Reading a nanobody interface on a cyclin-dependent kinase regulatory subunit

A glutamate set between two prolines marks a surface loop of our target, the cyclin-dependent kinases regulatory subunit. The site around it includes lysines and an arginine on helices, neighbouring loops and part of a sheet. The binder is a nanobody of 126 residues, with binding loops CDR1, CDR2 and CDR3. All structures and changes in binding described here are computed, not measured in the lab.

Target sequence: MSRQPRLLSSSERARLEEFQEAIHYSTRYSDDTFEYRHVMLPKNMLKAIPRDYFNSETGTLRILLEEEWRGLGITQSLGWEHYETHAPEPHILLFKRNK

Starting nanobody: EVQLVESGGGVVQPGGSLRLSCAASGFTIDDYIMYWYRQAAGIERELIASINMVDITNYVDSVKGRFTISRDNSENTMYLQMNSLRAEDTGLYYCARHEGESIEGIRRRLPPKYYWGQGTLVTVSS

Co-folded model of the target and the binder:
Amino acid sequence: MSRQPRLLSSSERARLEEFQEAIHYSTRYSDDTFEYRHVMLPKNMLKAIPRDYFNSETGTLRILLEEEWRGLGITQSLGWEHYETHAPEPHILLFKRNK
Amino acid sequence: EVQLVESGGGVVQPGGSLRLSCAASGFTIDDYIMYWYRQAAGIERELIASINMVDITNYVDSVKGRFTISRDNSENTMYLQMNSLRAEDTGLYYCARHEGESIEGIRRRLPPKYYWGQGTLVTVSS
């Protein structure tokens, strides 16, 4: 059963536009099964992200569906999945993809 | 240049209240998840509360309903309001901020490092 994405409103997207050029994308790294990358959001951007994008138990972003993280303005090719885990920095998203 | 200074500790009777402060310098506290830890004698430091950049808070079960974490961004200061104190709340209270991750630390899943204050002592005694 798939979770339904919580899509951003037009006003929510507009608040995020100023941060887009400051999003940082790491180089890729891999193990035997997956490629990985992490994406770092500007810390001030987190203040503009809706509260229901956060995991209330950890204070970090929750696992986001593709439509959700693309809605934040993260731009990357197809196949990347936000797989989380527990990064100590809430502005860092961890992605994996099949090799 | 990152510094955290705790204050507000003291001696209090069971059932009493204290308010701890954590004054931060060298960074802006609403850019980070901020933490309160405590350490009783002979025990490892224990995470008790956290607050993130959008004021989502979390607490360990033993303090829920009794302790409230908050911050004042204009004073660059975090607080811990402690009510209904018990003897087991006695210990050294620290505020903390994550030091930041390198790309290599993320890739290798190295343990996180934190900036700590020197702590403020809370003694709950009858």
């Amino acid at each position: 059963m798939s979770r339904q994405p919580r899509l951003l409103s037009s006003s929510e997207r507009a608040r995020l536009e100023e941060f887009q050029e400051a999003i940082h994308y790491s180089t890729r790294y891999s193990d035997d099964t997956f490629e990985y990358r992490h994406v770092m959001l500007p810390k001030n951007m987190l203040k503009a992200i809706p509260r229901d994008y956060f995991n209330s138990e950890t204070g970090t972003l929750r696992i986001l569906l593709e439509e959700e993280w693309r809605g934040l303005g993260i731009t990357q090719s197809l196949g990347w999945e936000h797989y989380e885990t527990h990064a100590p920095e809430p502005h860092i998203l961890l992605f994996k993809r099949n090799k | 240049e990152v510094q955290l200074v705790e204050s507000g500790g003291g001696v209090v009777q069971p059932g009493g209240s204290l308010r701890l402060s954590c004054a931060a310098s060298g960074f802006t506290i609403d850019d980070y998840i901020m933490y309160w830890y405590r350490q009783a004698a002979g025990i490892e430091r224990e995470l008790i509360a956290s607050i993130n950049m959008v004021d989502i808070t979390n607490y360990v079960d033993s303090v829920k309903g009794r302790f409230t974490i908050s911050r004042d961004n204009s004073e660059n200061t975090m607080y811990l309001q402690m009510n209904s104190l018990r003897a087991e709340d006695t210990g050294l209270y620290y505020c903390a901020r994550h030091e930041g991750e390198s790309i290599e630390g993320i890739r290798r899943r190295l343990p996180p490092k934190y900036y700590w204050g020197q702590g403020t002592l809370v003694t709950v005694s009858s």

Residues are numbered sequentially along each chain, not by an antibody scheme. Every mutation is in the binder, and each variant is compared with its parent, the best design so far. Only a variant that outranks its parent passes its mutations on.

The first variant combines Y32Q and D55Q. The binder's Tyr32, in CDR1, lies against the target's Lys43 and hydrogen-bonds to it, while Asp55, in CDR2, grazes the target's Arg51. Which binds more strongly, variant or parent? The parent is predicted to. The variant cannot be placed reliably on the target. Losing the aromatic ring may matter, but either mutation could be responsible.

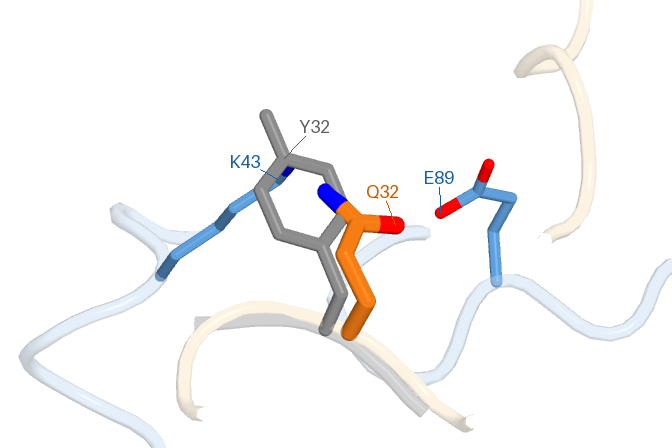
Y32Q is shown near target Lys43 and Glu89, with the old side chain gray, the new one orange and target residues blue. In every panel, a dashed line is a polar contact in that particular model; the discussion ignores those that don't recur across predictions.

V54D changes a CDR2 valine that rests on the target's Phe54 and makes a backbone hydrogen bond to its Arg51. I106L changes a CDR3 isoleucine lying against target His38 and Ile92. Where does this variant land relative to the parent? Far below it in predicted binding, with no dependable bound structure. Burying a carboxylate against phenylalanine would be costly, though leucine's different branching may contribute.

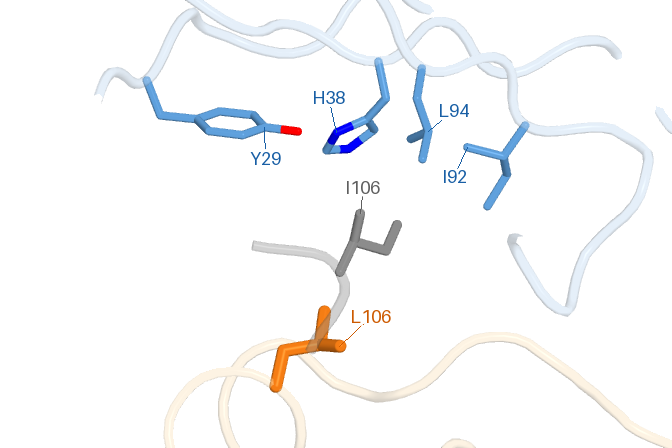
I106L is shown with target Tyr29, His38, Ile92 and Leu94, the variant overlaid on the parent's pose.

The binder's Asp30, in CDR1, forms a salt bridge with target Lys47, and its Val54 sits against target Phe54. What would you expect D30E with V54L to do to binding? Probably weaken it, according to the prediction, which leaves the binder's position uncertain. Each mutation keeps the chemistry and adds a carbon, suggesting that size or shape matters at one or both positions.

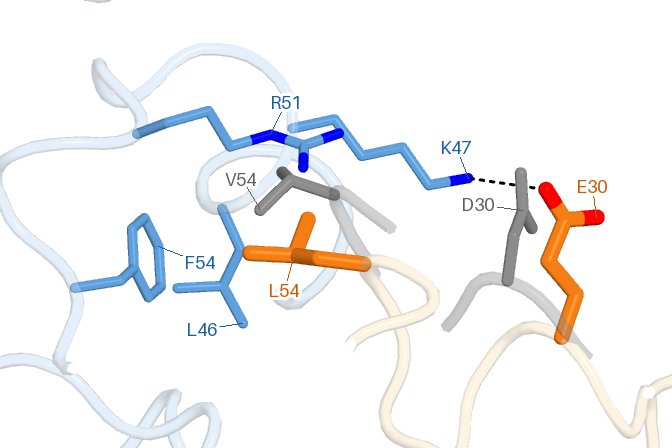
V54L and D30E are shown with target Leu46, Lys47, Arg51 and Phe54.

T57I replaces a CDR2 threonine that brushes target Ser56, and I103F replaces a CDR3 isoleucine that contacts target His38. Is predicted binding up, down or flat? Up, and this variant becomes the parent. The binder's Ile57 remains marginal, whereas Phe103 reaches the target's Ser26 and Tyr29 as well as His38. A broad ring covering this aromatic patch is the likelier cause, although the mutations come together.

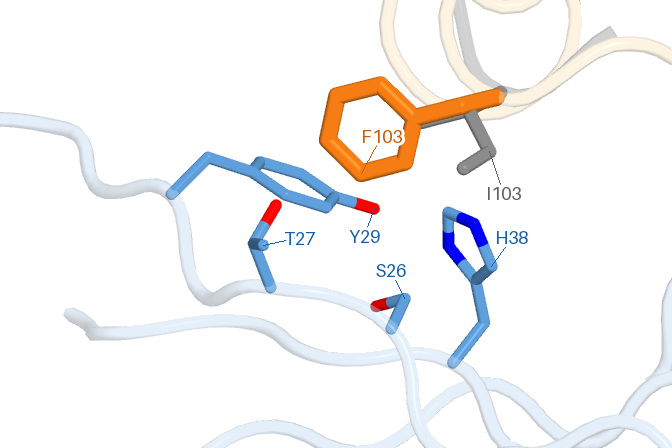
I103F is shown with target Ser26, Thr27, Tyr29 and His38.

In CDR2, Ile56 nestles against the target's Phe54 and Ser56. How does I56L rank against the parent? The two look equivalent in the prediction. Leucine keeps the contact with target Phe54 but leaves Ser56, and the binder's Tyr32 loses its hydrogen bond to target Lys43. A hydrophobic group of the same size appears sufficient here.

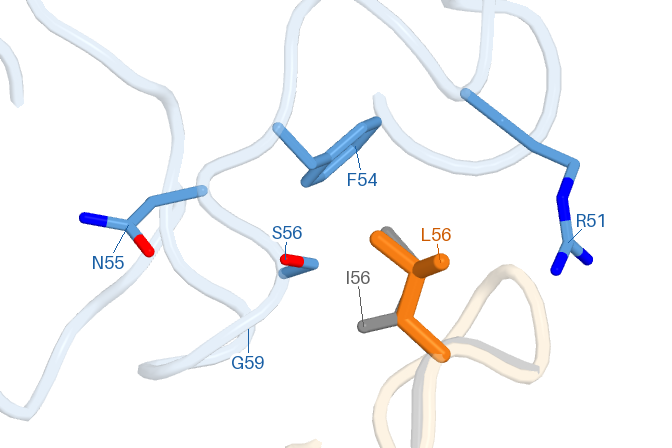
I56L is shown with target Arg51, Phe54 and Ser56.

N52E and N58R replace two CDR2 asparagines that hydrogen-bond to the target's backbone, the first at Gly59 and the second at Ser56 and Glu57. Where does the variant fall? Far below the parent, by prediction, and no convincing complex emerges. Short neutral amides suit close approaches to a backbone, and longer charged side chains plausibly spoil one or both.

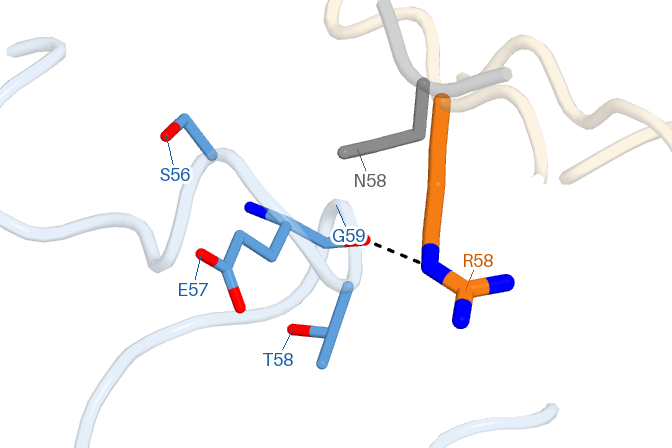
N58R is shown beside target Ser56, Glu57, Thr58 and Gly59.

Y114F removes the hydroxyl from a CDR3 tyrosine that leans on target Pro88. What should that do to binding, if anything? Probably nothing, as computed, so the parent stays. Phe114 has no consistent target contact, and the binder's Glu101 and Ile106 leave target His86, while its Asp31 gains contact with target Lys43. The hydroxyl seems dispensable.

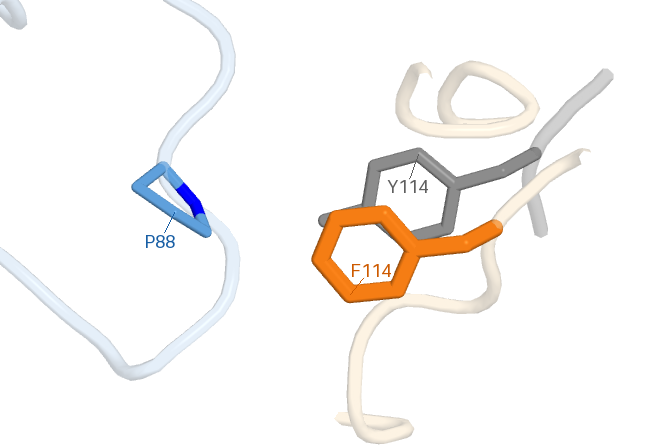
Y114F is shown with target Pro88.

D55G and I56N alter neighbours in CDR2: the aspartate that skims target Arg51 and the isoleucine that covers target Phe54 and Ser56. Up, down or flat? Sharply down in predicted binding. The structure is too uncertain to read for contacts. Asparagine is a poor substitute for a hydrophobic side chain, and glycine may also loosen the loop.

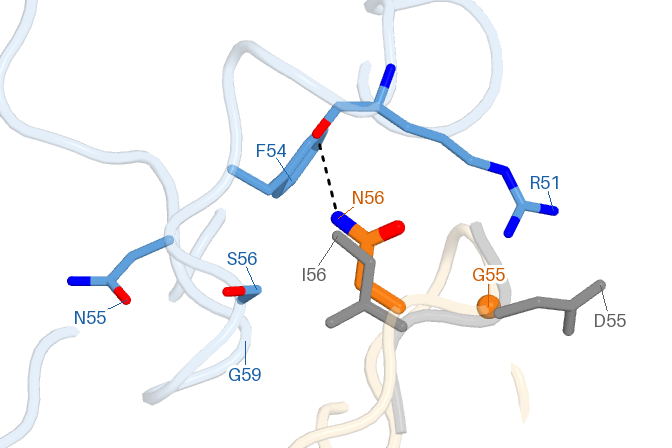
I56N and D55G are shown with target Arg51, Phe54 and Ser56.

M53P replaces a CDR2 methionine touching target Leu46 and Pro90. H98L replaces a CDR3 histidine that lies on target Pro88 and Glu89, hydrogen-bonding to the latter. Which binds more strongly, this double variant or the parent? The parent, in the prediction. Pro53 retains only target Pro90, and Leu98 hardly reaches the target. Contacts elsewhere shift both ways. The pair seems to fit less snugly in this parent, which says little about either mutation alone.

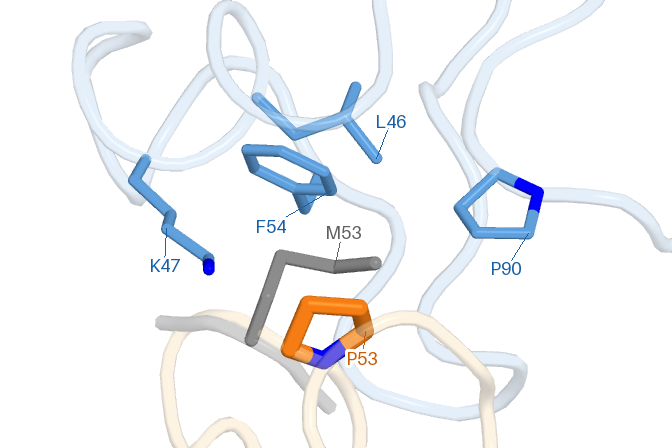
M53P is shown with target Leu46, Lys47, Phe54 and Pro90.

Ser102, in CDR3, has no lasting contact with the target. Where does S102G land relative to the parent? Above it in predicted binding, so it becomes the new parent. Glycine makes no steady contact either, but the binder's Ile106 now reaches target Leu94. Meanwhile its Gly100 loses a backbone hydrogen bond to target Glu89, and its Glu101 leaves target His86 and nears the like-charged Glu89. These mixed changes do not explain the gain; perhaps glycine eases a turn in the loop.

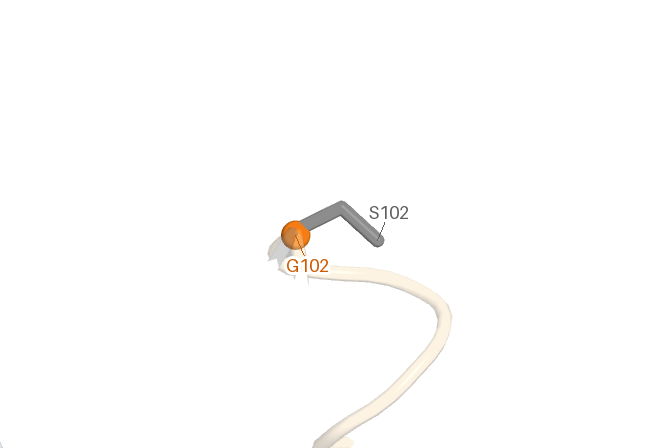
S102G is shown with no target residue close enough to draw.

The binder's Arg109, in CDR3, forms a salt bridge with target Glu84, while its Asp55 still just reaches target Arg51. What would you expect from D55Y with R109Y? Probably much weaker binding, the prediction says, and it offers no trustworthy placement. Tyrosine cannot keep the salt bridge, but added bulk or lost charge at position 55 could matter too.

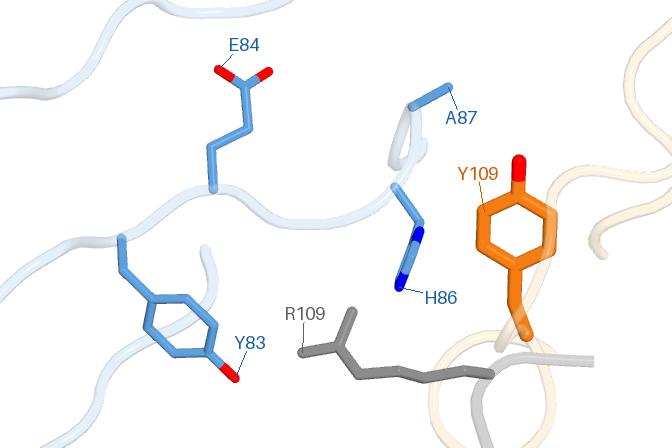
R109Y is shown with target Tyr83, Glu84, His86 and Ala87.

Now take D55G alone, at the CDR2 aspartate on the fringe of target Arg51. Up, down or flat? Down, as modelled. Glycine keeps the same faint touch, so the contacts offer no explanation. Aspartate may support the loop's shape or provide a longer-range attraction to the arginine.

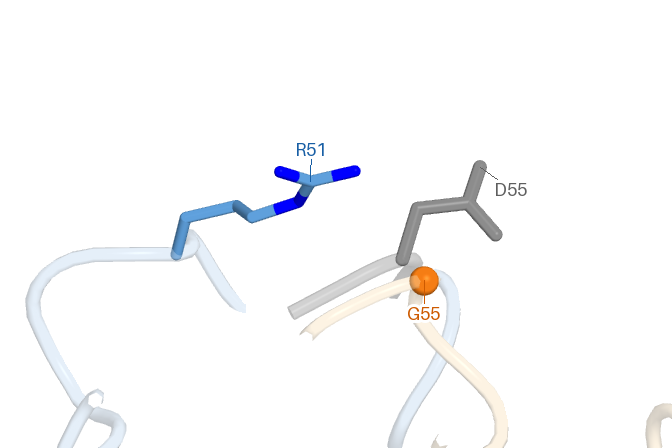
D55G is shown with target Arg51.

I56T changes the isoleucine against target Phe54 and Ser56, and R107L changes a CDR3 arginine lying along target Tyr29. Which is stronger, variant or parent? The parent, by a wide predicted margin. The variant finds no well-defined position. Threonine offers less hydrophobic surface, and leucine lacks arginine's reach and flat charged tip, so either contact may suffer.

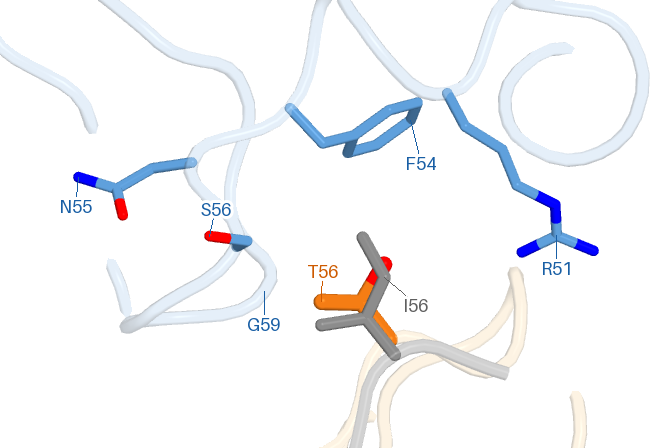
I56T is shown with target Arg51, Phe54 and Ser56.

I57T restores the starting threonine at a position now lacking steady contact, and H98L replaces the histidine resting on target Pro88 and Glu89. Where does this variant land? Far above the parent in predicted binding, and both mutations carry forward. Leu98 settles on target Ala87 and Pro88, while Thr57 grazes target Ser56. The binder's Ile33 gains target Gly59 and Thr60, its Met53 gains target Phe54, and its Glu101 no longer holds its charge near target Glu89. Leucine plausibly suits the nonpolar alanine and proline. Yet H98L fares worse alongside M53P in an earlier parent, so any benefit seems to depend on its surroundings.

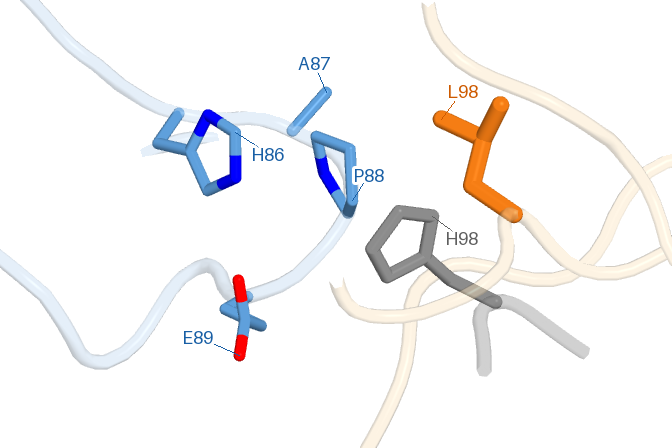
H98L is shown with target His86, Ala87, Pro88 and Glu89.

The binder's Ile56 now contacts target Arg51, Phe54 and Ser56, and Gly100, in CDR3, lightly touches target Pro88 and Glu89. What should I56L with G100E do to binding? The computed answer is that they probably weaken it. Leu56 loses target Ser56. Glu100 gains a salt bridge with target Lys43 but presses against the negative Glu89 of the target. Since I56L alone is neutral in an earlier parent, repulsion or the loss of glycine's flexibility is the likelier cause.

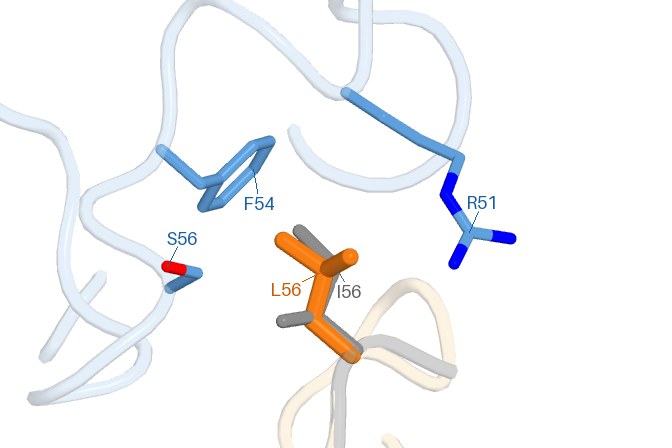
I56L is shown beside target Arg51, Phe54 and Ser56.

M53P is next paired with E101L. The methionine touches target Leu46, Phe54 and Pro90; the CDR3 glutamate lies on target His86 and bonds through its backbone to target Glu89. Up, down or flat? Flat in the prediction, so the parent stays. Pro53 keeps only target Leu46, Leu101 preserves both interactions, and the binder's Asn58 regains a hydrogen bond to the backbone of target Ser56. A backbone bond can survive a side-chain swap, though opposing effects of the two mutations might also cancel.

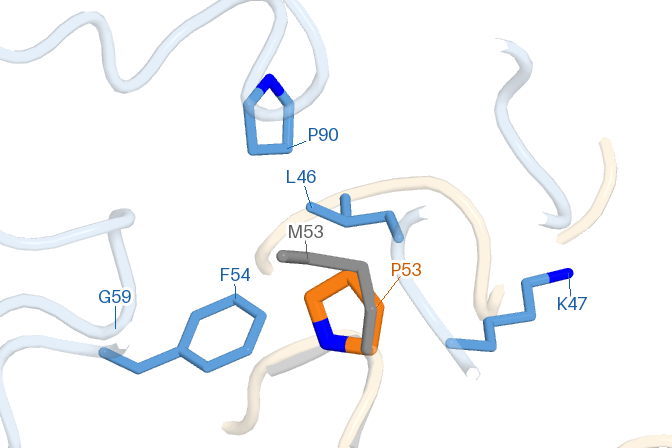
M53P is shown with target Leu46, Phe54 and Pro90.

G100P and F103P put two prolines into CDR3, replacing the glycine that skims target Pro88 and Glu89 and the ring that spans target Ser26, Tyr29 and His38. Which design binds more strongly? The parent is predicted to. Pro100 makes contact with target Glu89, but Pro103 retains just a trace of contact with target His38. Uncovering the aromatic patch probably hurts, as may stiffening the loop.

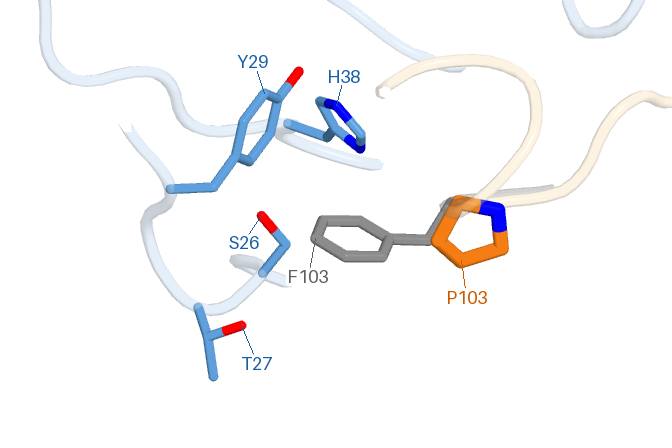
F103P is shown with target Ser26, Thr27, Tyr29 and His38.

V54Y and I56T both change CDR2. The valine touches target Lys47 and Phe54 and bonds through its backbone to target Arg51; the isoleucine covers target Arg51, Phe54 and Ser56. Where does the variant land? Far below the parent in predicted binding, without a reliable bound arrangement. Tyrosine may crowd a space suited to valine, while threonine may thin the hydrophobic contact beside it.

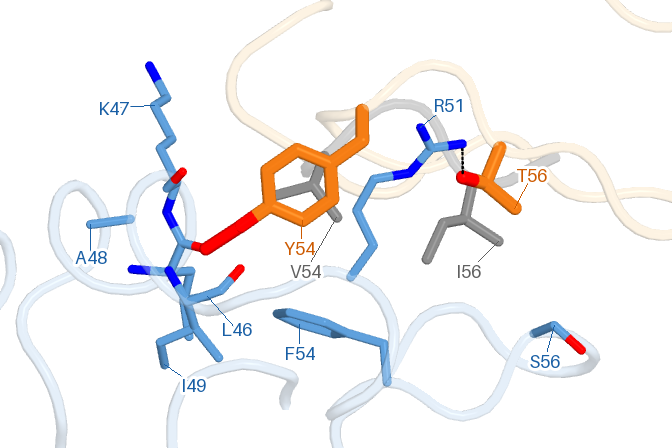
V54Y and I56T are shown with target Lys47, Arg51, Phe54 and Ser56.

Y32F removes the hydroxyl from the tyrosine that hydrogen-bonds to target Lys43, and F103L replaces the ring over target Ser26, Tyr29 and His38. What would you expect? Probably weaker binding, by prediction. Phe32 only brushes target Lys43 and Pro88, and Leu103 holds target His38 alone. Hydrogen bonds from the binder's Asn58 to target Glu57 and from its Glu101 to target Glu89 also disappear. The result fits a preference for a ring at position 103, though the missing hydroxyl may share the blame.

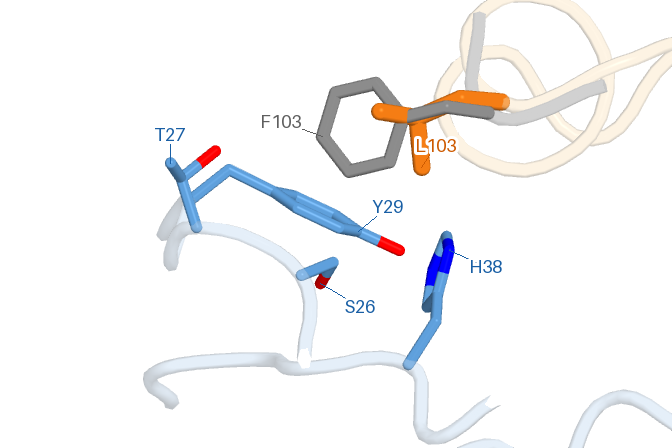
F103L is shown with target Ser26, Thr27, Tyr29 and His38.

The best design overall is the variant made by I57T with H98L. It differs from the start by H98L, S102G and I103F, is predicted to bind far better, and has a confidently modelled interface.

Final nanobody: EVQLVESGGGVVQPGGSLRLSCAASGFTIDDYIMYWYRQAAGIERELIASINMVDITNYVDSVKGRFTISRDNSENTMYLQMNSLRAEDTGLYYCARLEGEGFEGIRRRLPPKYYWGQGTLVTVSS

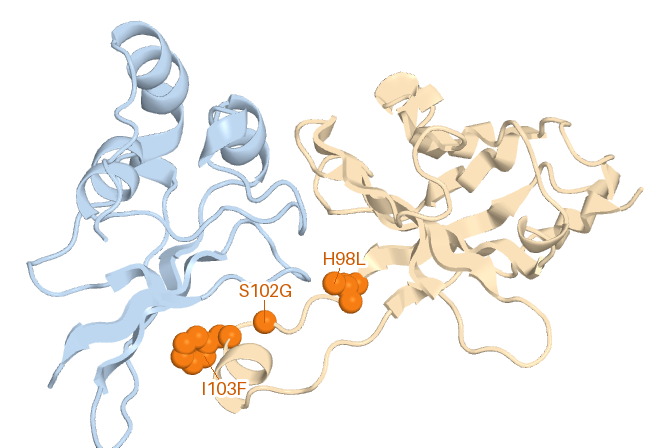
The whole final complex is shown with the target pale blue, the binder pale orange and the side chains that differ from the start as orange spheres.

What, then, does this target want? In CDR3, the predictions favor an aromatic ring at 103 over target Ser26, Tyr29 and His38, glycine at 102 and, in this setting, leucine at 98 against target Ala87 and Pro88. Of these, only the glycine is tested alone. The target's Glu89 is met by backbone hydrogen bonds from binder positions 101 and 102. The best design also keeps Ile106 against the target's sheet, Arg107 on target Tyr29 and Arg109 paired with target Glu84.

In CDR2, the predictions favor a compact valine at 54 and isoleucine or leucine at 56 around target Phe54, asparagines at 52 and 58 along the target's backbone, and aspartate at 55 despite its faint contact. In CDR1, Asp30 and Asp31 pair with target Lys47, Tyr32 bonds to target Lys43, and Ile33 covers target Gly59, Thr60 and Pro90. Judging mostly from paired mutations, the changes to avoid in the binder are bulk or charge at 54, small polar residues at 56, long charged residues at 52 and 58, an acid at 100 beside target Glu89, and loss of the ring at 103.